Mutating a minibinder against RaiA

The target is the ribosome-associated translation inhibitor RaiA from Lentisphaerota, or possibly one domain of it.

Target sequence: MEITVSGRHFDVTEQIRQKVIDALTADFADLPLKIISATAVLDVQGNRAIADIVVNIKNLTAKAQVEDFDLYKAIDAAVLKAATQARKYLDKRQHHKNGETLVELEMKNAEKAKAVSEE

Starting minibinder sequence: QSLLFGGLSEENREALRSNPEPVRERYEREIEEIARSERLYLFEARQLMLKVRSPRARRRLRRAARRLERSGSEEAKRELARVMFEALADV

Predicted starting complex, target first:
């Protein structure tokens, strides 16, 4: 797993970098997938923090941006949102790959409904 | 493990009471990294201002942070580090 952590107009500390790594490790631990790379771009201005997280997986790029007064809370929330996207992708992919006999053809309507509402 | 980013947890408060010298040394290393970027340094000072209970501690932090903002000097950086460490006891 290749992880890049940078700050907009500041240098991230070892502690900040480790926080991003720990959050990614914790939230993706339960998923049957492997992170290829992750990029965190952090911003602190005034008393607000923004965490912008991009996680690359084999066939998915999960992205989230969260603002909070606490930088670590922003990181945690952004990573969680990315992990939620990955979980939804895995559920959708598993459904489609295993829908061979039940659906093969007849589940076209269900797939269309899913694509319109949420994934 | 960070004293500044996590604030003073009960573990960190206990460390300050039982064996303060390693806490001081760790703090000095962390502040040195943070102080390399004035933007991050001032952000951390503002976060501490929100957490301190005493108006006096908050005023001292604000004054030191403003001096750094206006001057950018190494002296202002050292003063803010001193004030921030003293304020940890008030969180």
């Amino acid at each position: 797993m290749e992880i890049t952590v940078s700050g907009r107009h500041f240098d991230v500390t070892e502690q900040i970098r480790q926080k991003v790594i720990d959050a990614l490790t914790a939230d993706f631990a339960d998923l049957p997938l492997k992170i290829i790379s992750a990029t965190a771009v952090l911003d602190v201005q005034g008393n607000r923090a923004i965490a912008d997280i991009v996680v690359n997986i084999k066939n998915l790029t999960a992205k989230a941006q969260v603002e909070d007064f606490d930088l670590y809370k922003a990181i945690d929330a952004a990573v969680l949102k990315a992990a939620t996207q990955a979980r939804k992708y895995l559920d959708k992919r598993q459904h489609h790959k295993n829908g061979e006999t039940l659906v093969e053809l007849e589940m076209k309507n269900a797939e269309k409904a899913k694509a319109v509402s949420e994934e | 493990q960070s004293l500044l980013f996590g604030g003073l947890s009960e573990e960190n408060r206990e460390a300050l009471r039982s064996n303060p010298e390693p806490v001081r040394e760790r703090y000095e290393r962390e502040i040195e990294e943070i102080a390399r970027s004035e933007r991050l340094y001032l952000f951390e000072a503002r976060q501490l201002m929100l957490k301190v209970r005493s108006p006096r501690a908050r005023r001292r932090l604000r004054r030191a942070a403003r001096r750094l903002e206006r001057s950018g000097s190494e002296e202002a950086k050292r003063e803010l580090a001193r004030v921030m460490f003293e304020a940890l006891a008030d969180v």

Every structure and binding verdict here is a prediction from a modelled interface, computed rather than measured.

1. Arg46, in the binder's third helix, rests against the target's loop residue Gly46. Would you agree that phenylalanine in place of Arg46 makes a better predicted binder than the starting design? Disagree; it is predicted to bind worse, and the mutant cannot be placed reliably on the target. Glycine offers a ring little to lean on, which may explain why a flexible, charged side chain does better.

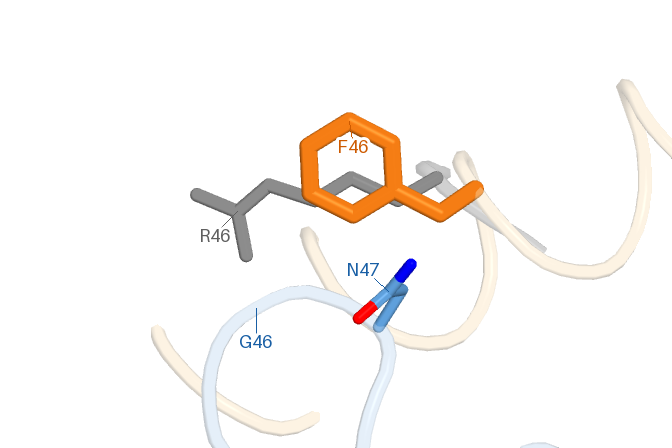
Phenylalanine in place of Arg46 near the target's Gly46 and Asn47, with the old side chain gray, the new one orange and target residues blue. Here and below, any dashes link polar atoms that lie close in one sampled model; the text follows the consensus of the predictions, so the two can differ.

2. Leu50, also in the binder's third helix, has no consistent contact with the target. Does glutamate in place of Leu50 give a stronger predicted binder, a weaker one or no change? A weaker one, with an uncertain binding position. The contacts do not explain this, though a charge may unsettle a spot suited to a hydrophobic residue.

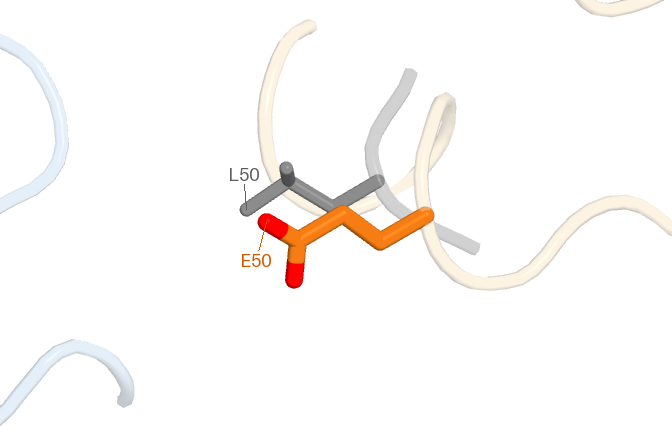
Glutamate in place of Leu50, with no target residue close enough to be drawn.

3. Phe43, in the same binder helix, lies against the target's Val44, Asn47, Arg48 and Ala49. Does predicted binding rise with isoleucine in place of Phe43? No, it falls sharply, and no dependable arrangement of the complex emerges. Isoleucine is hydrophobic too, but its short, branched side chain probably cannot cover these strand and loop residues as a flat ring does.

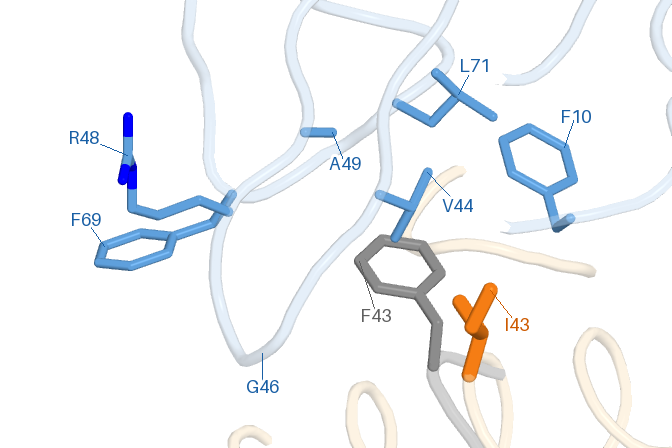
Isoleucine in place of Phe43, with target residues including Val44, Arg48, Ala49 and Leu71.

4. Leu40, in the binder's third helix, nestles against the target's Phe10 and Ile16. Does glutamine in place of Leu40 improve predicted binding, or is it a liability? It is a serious liability, leaving the binder's placement in doubt. Both partners are hydrophobic, so an amide here would likely give up water without finding hydrogen bonds in return.

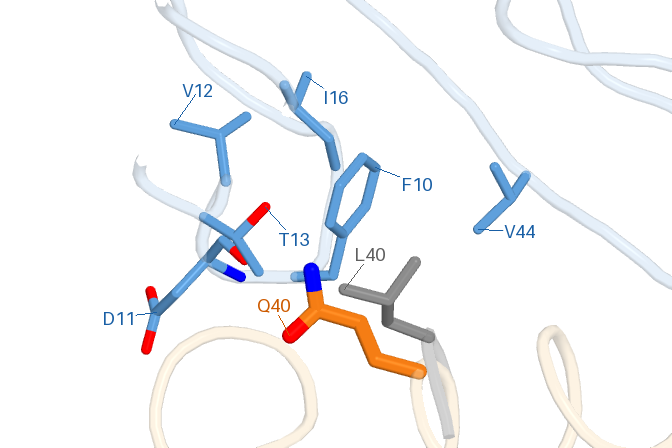
Glutamine in place of Leu40, overlaid on the earlier design's pose, near the target's Phe10 and Ile16.

5. Phe5, in a loop near the binder's N-terminus, touches the target's helical residues Ile16, Leu71 and Tyr72. Is it fair to claim that histidine in place of Phe5 makes a better binder? Yes, it is predicted to bind better, and this mutant becomes the best design so far. His5 keeps only the Tyr72 contact, while the binder's Phe43 now reaches the target's Leu71. The smaller, more polar ring may suit this position while letting Phe43 settle more favorably.

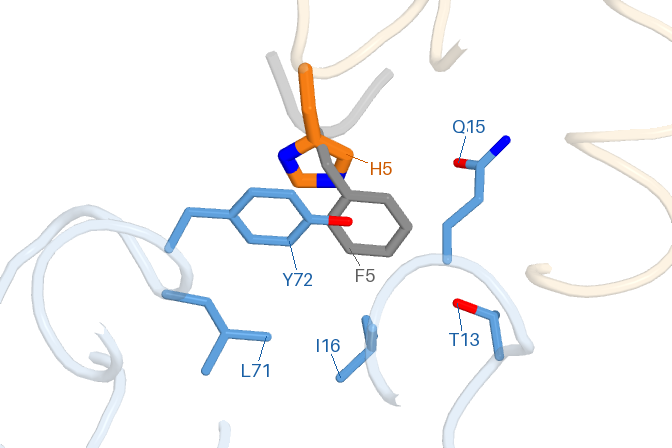
Histidine in place of Phe5, near the target's Ile16, Leu71 and Tyr72.

6. Ser37, in the loop before the binder's third helix, touches the target's Phe10 and hydrogen-bonds to the backbone of its Asp11. Is the mutant with isoleucine in place of Ser37 predicted to be stronger, weaker or unchanged? Much weaker, with no trustworthy fit to the target. Isoleucine has no hydroxyl to offer the backbone, and its bulk probably crowds the spot where the two loops meet.

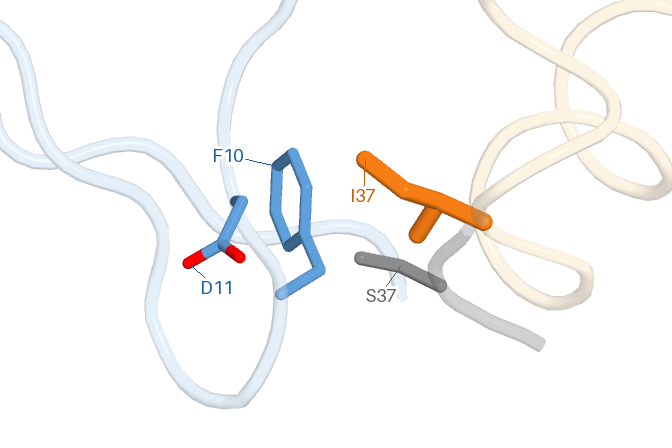
Isoleucine in place of Ser37, beside the target's Phe10 and Asp11.

7. Arg39, early in the binder's third helix, touches the target's His9 and Val44, forms a salt bridge with Asp43 and hydrogen-bonds to the Val44 backbone. Does modelled binding rise with isoleucine in place of Arg39? No, it drops steeply, and the docking is unreliable. A hydrocarbon side chain can make neither polar interaction, which is the likely cause.

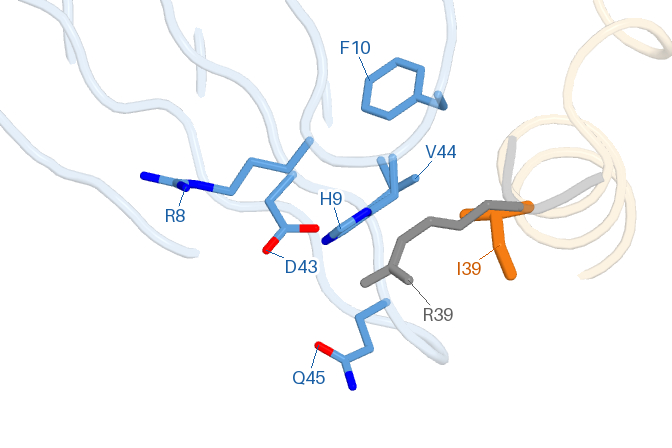
Isoleucine in place of Arg39, overlaid on the earlier design's pose, near the target's His9, Asp43 and Val44.

8. Glu30, in the binder's second helix, lies against Gln15 in a target helix. Is asparagine in place of Glu30 a predicted improvement or a liability? A liability. Asn30 only grazes Gln15, and although the binder's Phe43 regains a contact with the target's Asn47, that does not compensate. Asparagine may be too short, and it generally favors helices less than glutamate does.

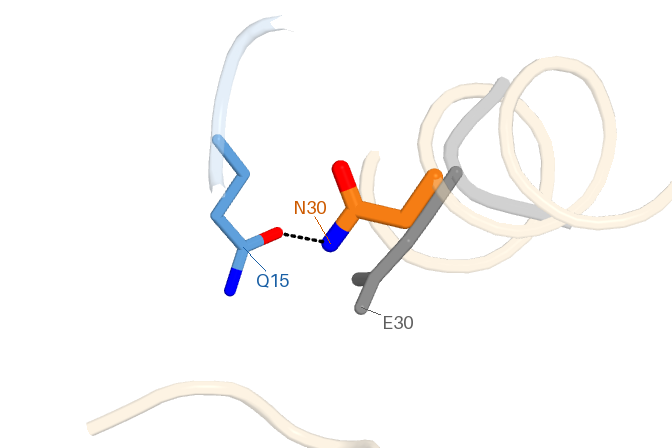
Asparagine in place of Glu30, beside the target's Gln15.

9. The binder's Arg39 still links the target's His9, Asp43 and Val44. Would you agree that leucine in place of Arg39 beats the best design so far? Disagree; it is predicted to bind far worse, and its position on the target is unresolved. Leucine suits a helix better than isoleucine does, so the shared problem is probably the missing charge and hydrogen-bond donor.

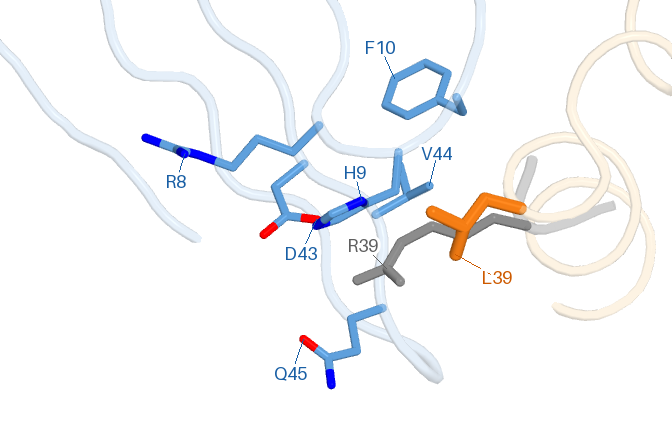
Leucine in place of Arg39, overlaid on the earlier design's pose, near the target's His9, Asp43 and Val44.

10. The binder's Glu30 touches the target's Gln15, its Arg39 pairs with the target's Asp43, and its Arg46 touches the target's Gly46 and hydrogen-bonds to that backbone. With valine in place of Glu30, glutamate in place of Arg39 and histidine in place of Arg46, is predicted binding stronger, weaker or the same? Far weaker, without a credible bound arrangement. Repulsion between the new Glu39 and the target's Asp43 is plausible, but the mutations come together, so none can be singled out.

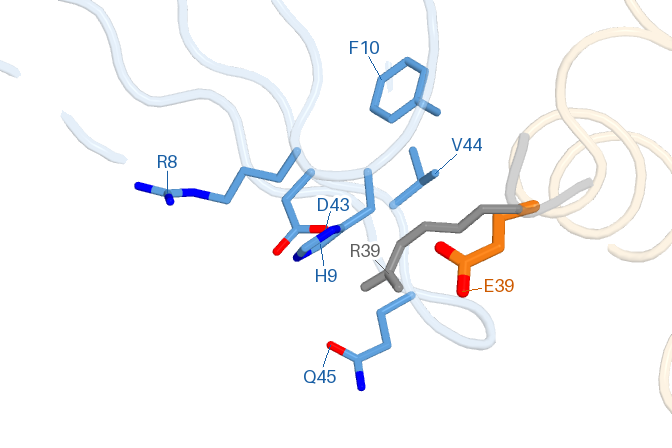
Glutamate in place of Arg39, overlaid on the earlier design's pose, near the target's His9, Asp43 and Val44.

11. Arg36, at the end of the binder's second helix, only brushes the target's loop residue Asp11. Does expected binding rise with histidine in place of Arg36? No, it falls a long way, and the complex becomes uncertain. So faint a contact does not explain the loss, though arginine may supply longer-range attraction to Asp11 or support the binder's own fold.

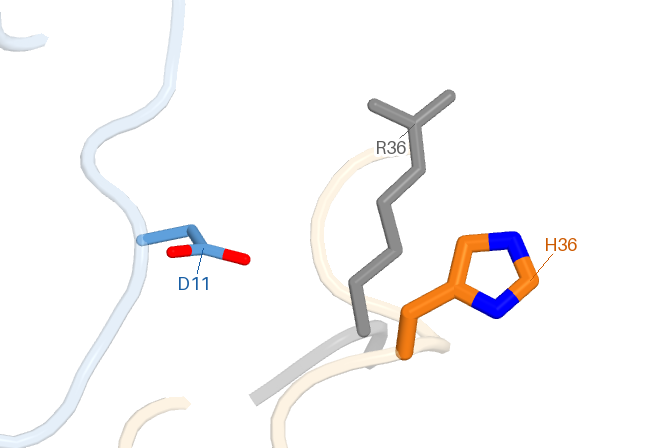
Histidine in place of Arg36, near the target's Asp11.

12. The binder's Phe43 now sits against the target's Val44, Arg48, Ala49 and Leu71. Does leucine in place of Phe43 help predicted binding or harm it? It does great harm, and the mutant finds no convincing seat on the target. Taken with the isoleucine result, this suggests that the site needs the breadth and reach of an aromatic ring.

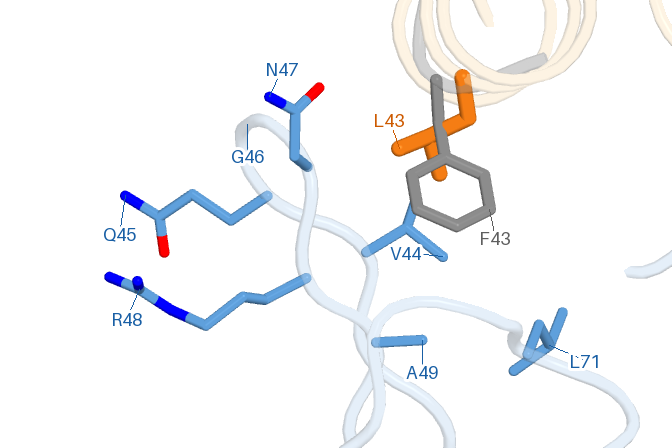
Leucine in place of Phe43, overlaid on the earlier design's pose, near the target's Val44, Arg48, Ala49 and Leu71.

13. The binder's Arg39 retains its salt bridge to the target's Asp43, its hydrogen bond to the Val44 backbone and its contact with His9. Does the claim hold that lysine in place of Arg39 makes a better binder? It holds; predicted binding is better, and Lys39 joins His5 in the best design so far. Lysine keeps the salt bridge, touches the target's His9, Phe10 and Val44, and hydrogen-bonds to the backbone of Arg8 instead of Val44. The binder's Phe43 also picks up the target's Asn47. A slimmer tip probably fits this loop better while preserving the positive charge.

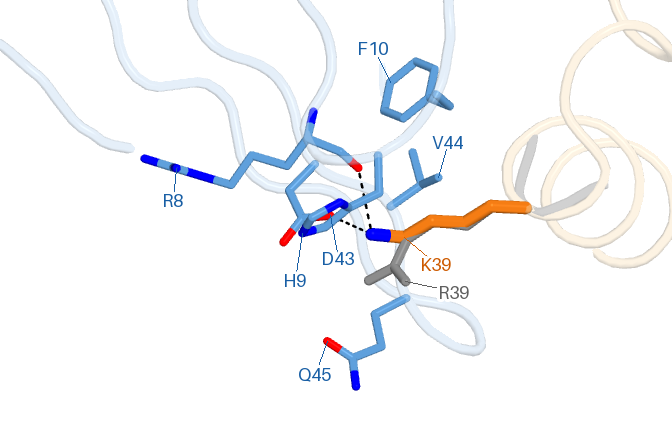
Lysine in place of Arg39, with target residues including Arg8, His9, Phe10, Asp43 and Val44.

14. The binder's Leu40 remains against the target's Phe10 and Ile16. Where does phenylalanine in place of Leu40 belong: predicted stronger, weaker or unchanged? Much weaker, with no well-defined docking. The side chain is still hydrophobic, so the likely trouble is a ring too large and rigid for the space that leucine fills.

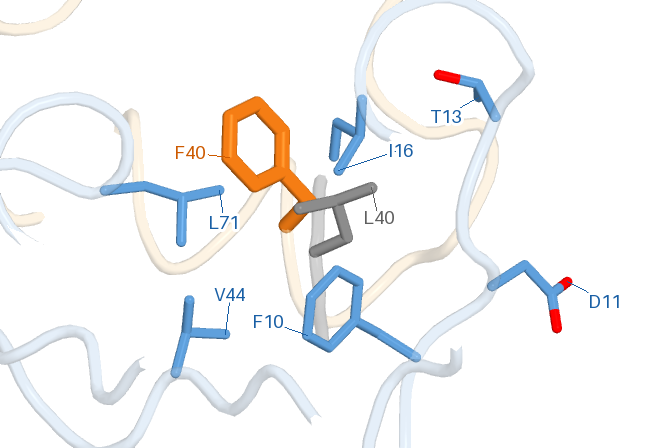
Phenylalanine in place of Leu40, near the target's Phe10, Ile16 and Val44.

15. Glu33, in the binder's second helix, touches the target's Thr13 and hydrogen-bonds to the Glu14 backbone. The binder's Phe43 meets the target's Val44, Asn47, Arg48, Ala49 and Leu71, and its Arg46 meets the target's Gly46. Does predicted binding rise with glutamine in place of Glu33, tyrosine in place of Phe43 and lysine in place of Arg46? Yes, it rises, and all three enter the best design so far. Gln33 keeps the old interactions and now also rests against Glu14. Tyr43 loses touch with Arg48 but adds hydrogen bonds to the backbones of the target's Phe69 and Leu71, while Lys46 stays on Gly46. Removing a negative charge near Glu14 and anchoring the ring through a hydroxyl could both help, but no mutation is tested alone.

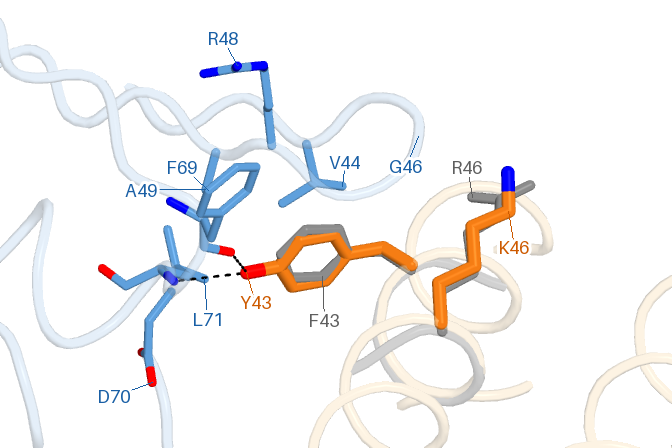
Tyrosine in place of Phe43 and lysine in place of Arg46, near the target's Val44, Gly46, Ala49, Phe69 and Leu71.

16. The binder's Lys39 pairs with the target's Asp43, hydrogen-bonds to the Arg8 backbone and touches His9 and Val44. Is histidine in place of Lys39 an asset or a liability for predicted binding? A major liability, and the mutant cannot be positioned with any certainty. Histidine is shorter and mostly uncharged at neutral pH, so it probably cannot sustain the salt bridge that lysine and arginine both make.

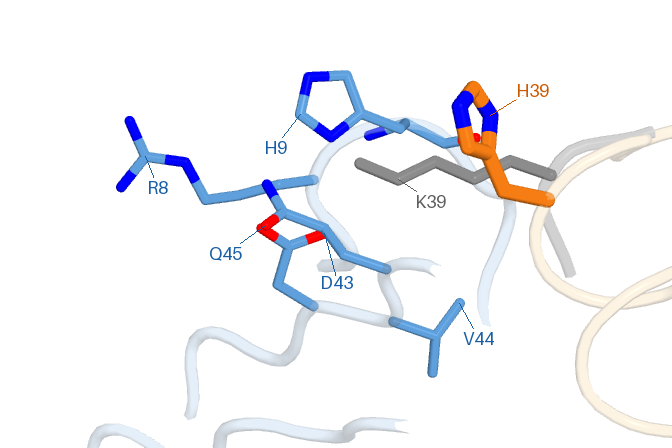
Histidine in place of Lys39, near the target's Arg8, His9, Asp43 and Val44.

17. The binder's Leu40 is still tucked against the target's Phe10 and Ile16. Would you agree that tyrosine in place of Leu40 outdoes the best design so far? Disagree; it is expected to bind far worse, and its placement is doubtful. Tyrosine combines the bulk of phenylalanine with a polar group, which fits the idea of a snug hydrophobic site that tolerates neither.

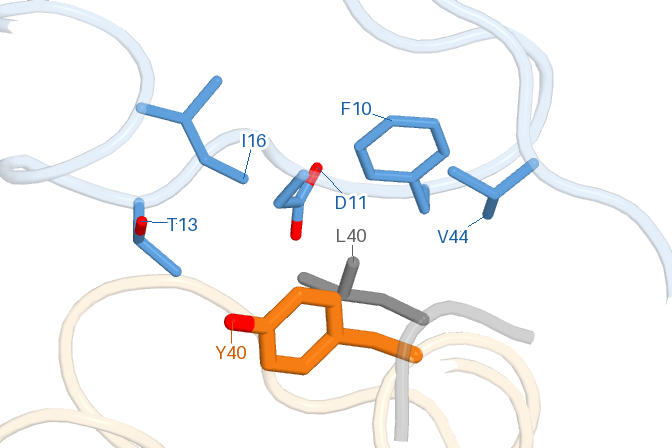
Tyrosine in place of Leu40, overlaid on the earlier design's pose, near the target's Phe10 and Ile16.

18. Lys51, in the binder's third helix, makes no lasting contact with the target. Does methionine in place of Lys51 leave predicted binding stronger, weaker or unchanged? Far weaker. Met51 makes no lasting contact either, and the binder's Gln33 no longer rests against the target's Glu14. These changes hardly account for so large a drop, but lysine may offer useful attraction to the target's nearby Asp70.

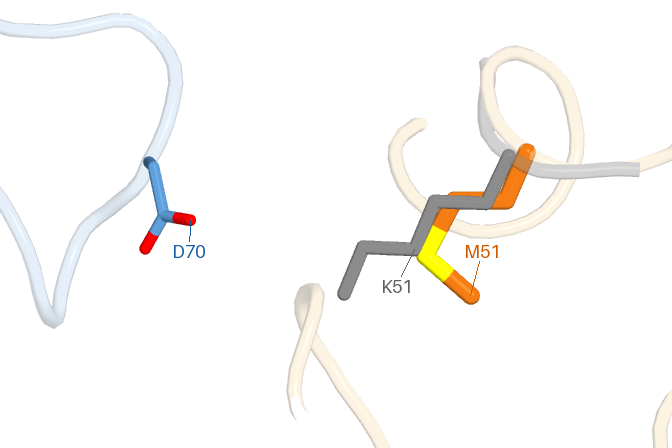
Methionine in place of Lys51, near the target's Asp70.

19. Gln47, in the binder's third helix, hydrogen-bonds to the backbones of the target's loop residues Asn47 and Phe69. Does modelled binding rise with asparagine in place of Gln47? Yes, it rises, and the mutation is kept. The new asparagine only skims the target's Asn47, Phe69 and Asp70. However, the binder's His5 gains a hydrogen bond to Asp70, and its Lys46 and Leu50 both reach the target's Asn47. The shorter side chain may let its neighbors approach more closely, outweighing the lost hydrogen bonds.

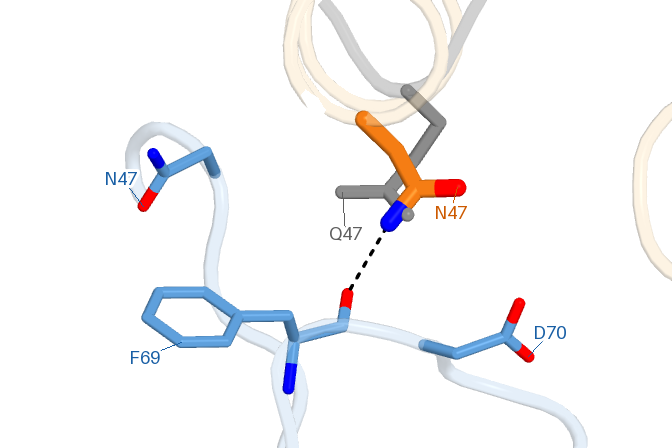
Asparagine in place of Gln47, near the target's Asn47, Phe69 and Asp70.

This last mutant is the best design overall, with a confidently modelled interface and far better predicted binding than the start. It carries the mutations to His5, Gln33, Lys39, Tyr43, Lys46 and Asn47.

Final sequence: QSLLHGGLSEENREALRSNPEPVRERYEREIEQIARSEKLYLYEAKNLMLKVRSPRARRRLRRAARRLERSGSEEAKRELARVMFEALADV

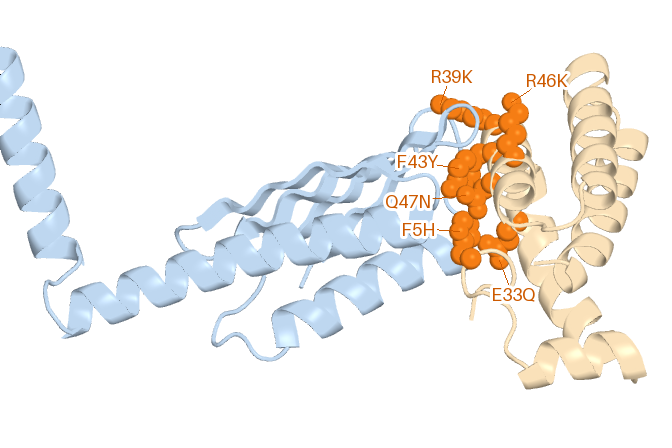
The whole final complex, with the target pale blue, the binder pale orange and side chains that differ from the start as orange spheres.

What does this target want from a binder? The predictions favor an interface centered on binder positions 39, 40 and 43. Position 39 needs a long, positive side chain for the target's Asp43, with lysine ahead of arginine. Position 40 needs leucine's moderate hydrophobic bulk against the target's Phe10 and Ile16. Position 43 needs an aromatic ring against the target's Val44, Ala49 and Leu71, and tyrosine can also bond to the backbone there.

Around that center, the predictions favor a small, polar Ser37 beside the target's Phe10 and Asp11, His5 by its Asp70 and Tyr72, and a short asparagine at binder position 47. They also favor keeping the binder's Glu30 against the target's Gln15. The binder's Gln33 and Lys46 fit well, though their individual worth is unknown.

The predictions argue against an uncharged side chain at binder position 39, an aromatic or polar one at 40, an aliphatic one at 43, a bulky hydrophobic one at 37 and phenylalanine at 46. They also favor retaining the binder's Arg36, Leu50 and Lys51, although these show little or no contact when tested. In the final model, Leu50 touches the target's Asn47 and Phe69, and Lys51 forms a salt bridge with its Asp70.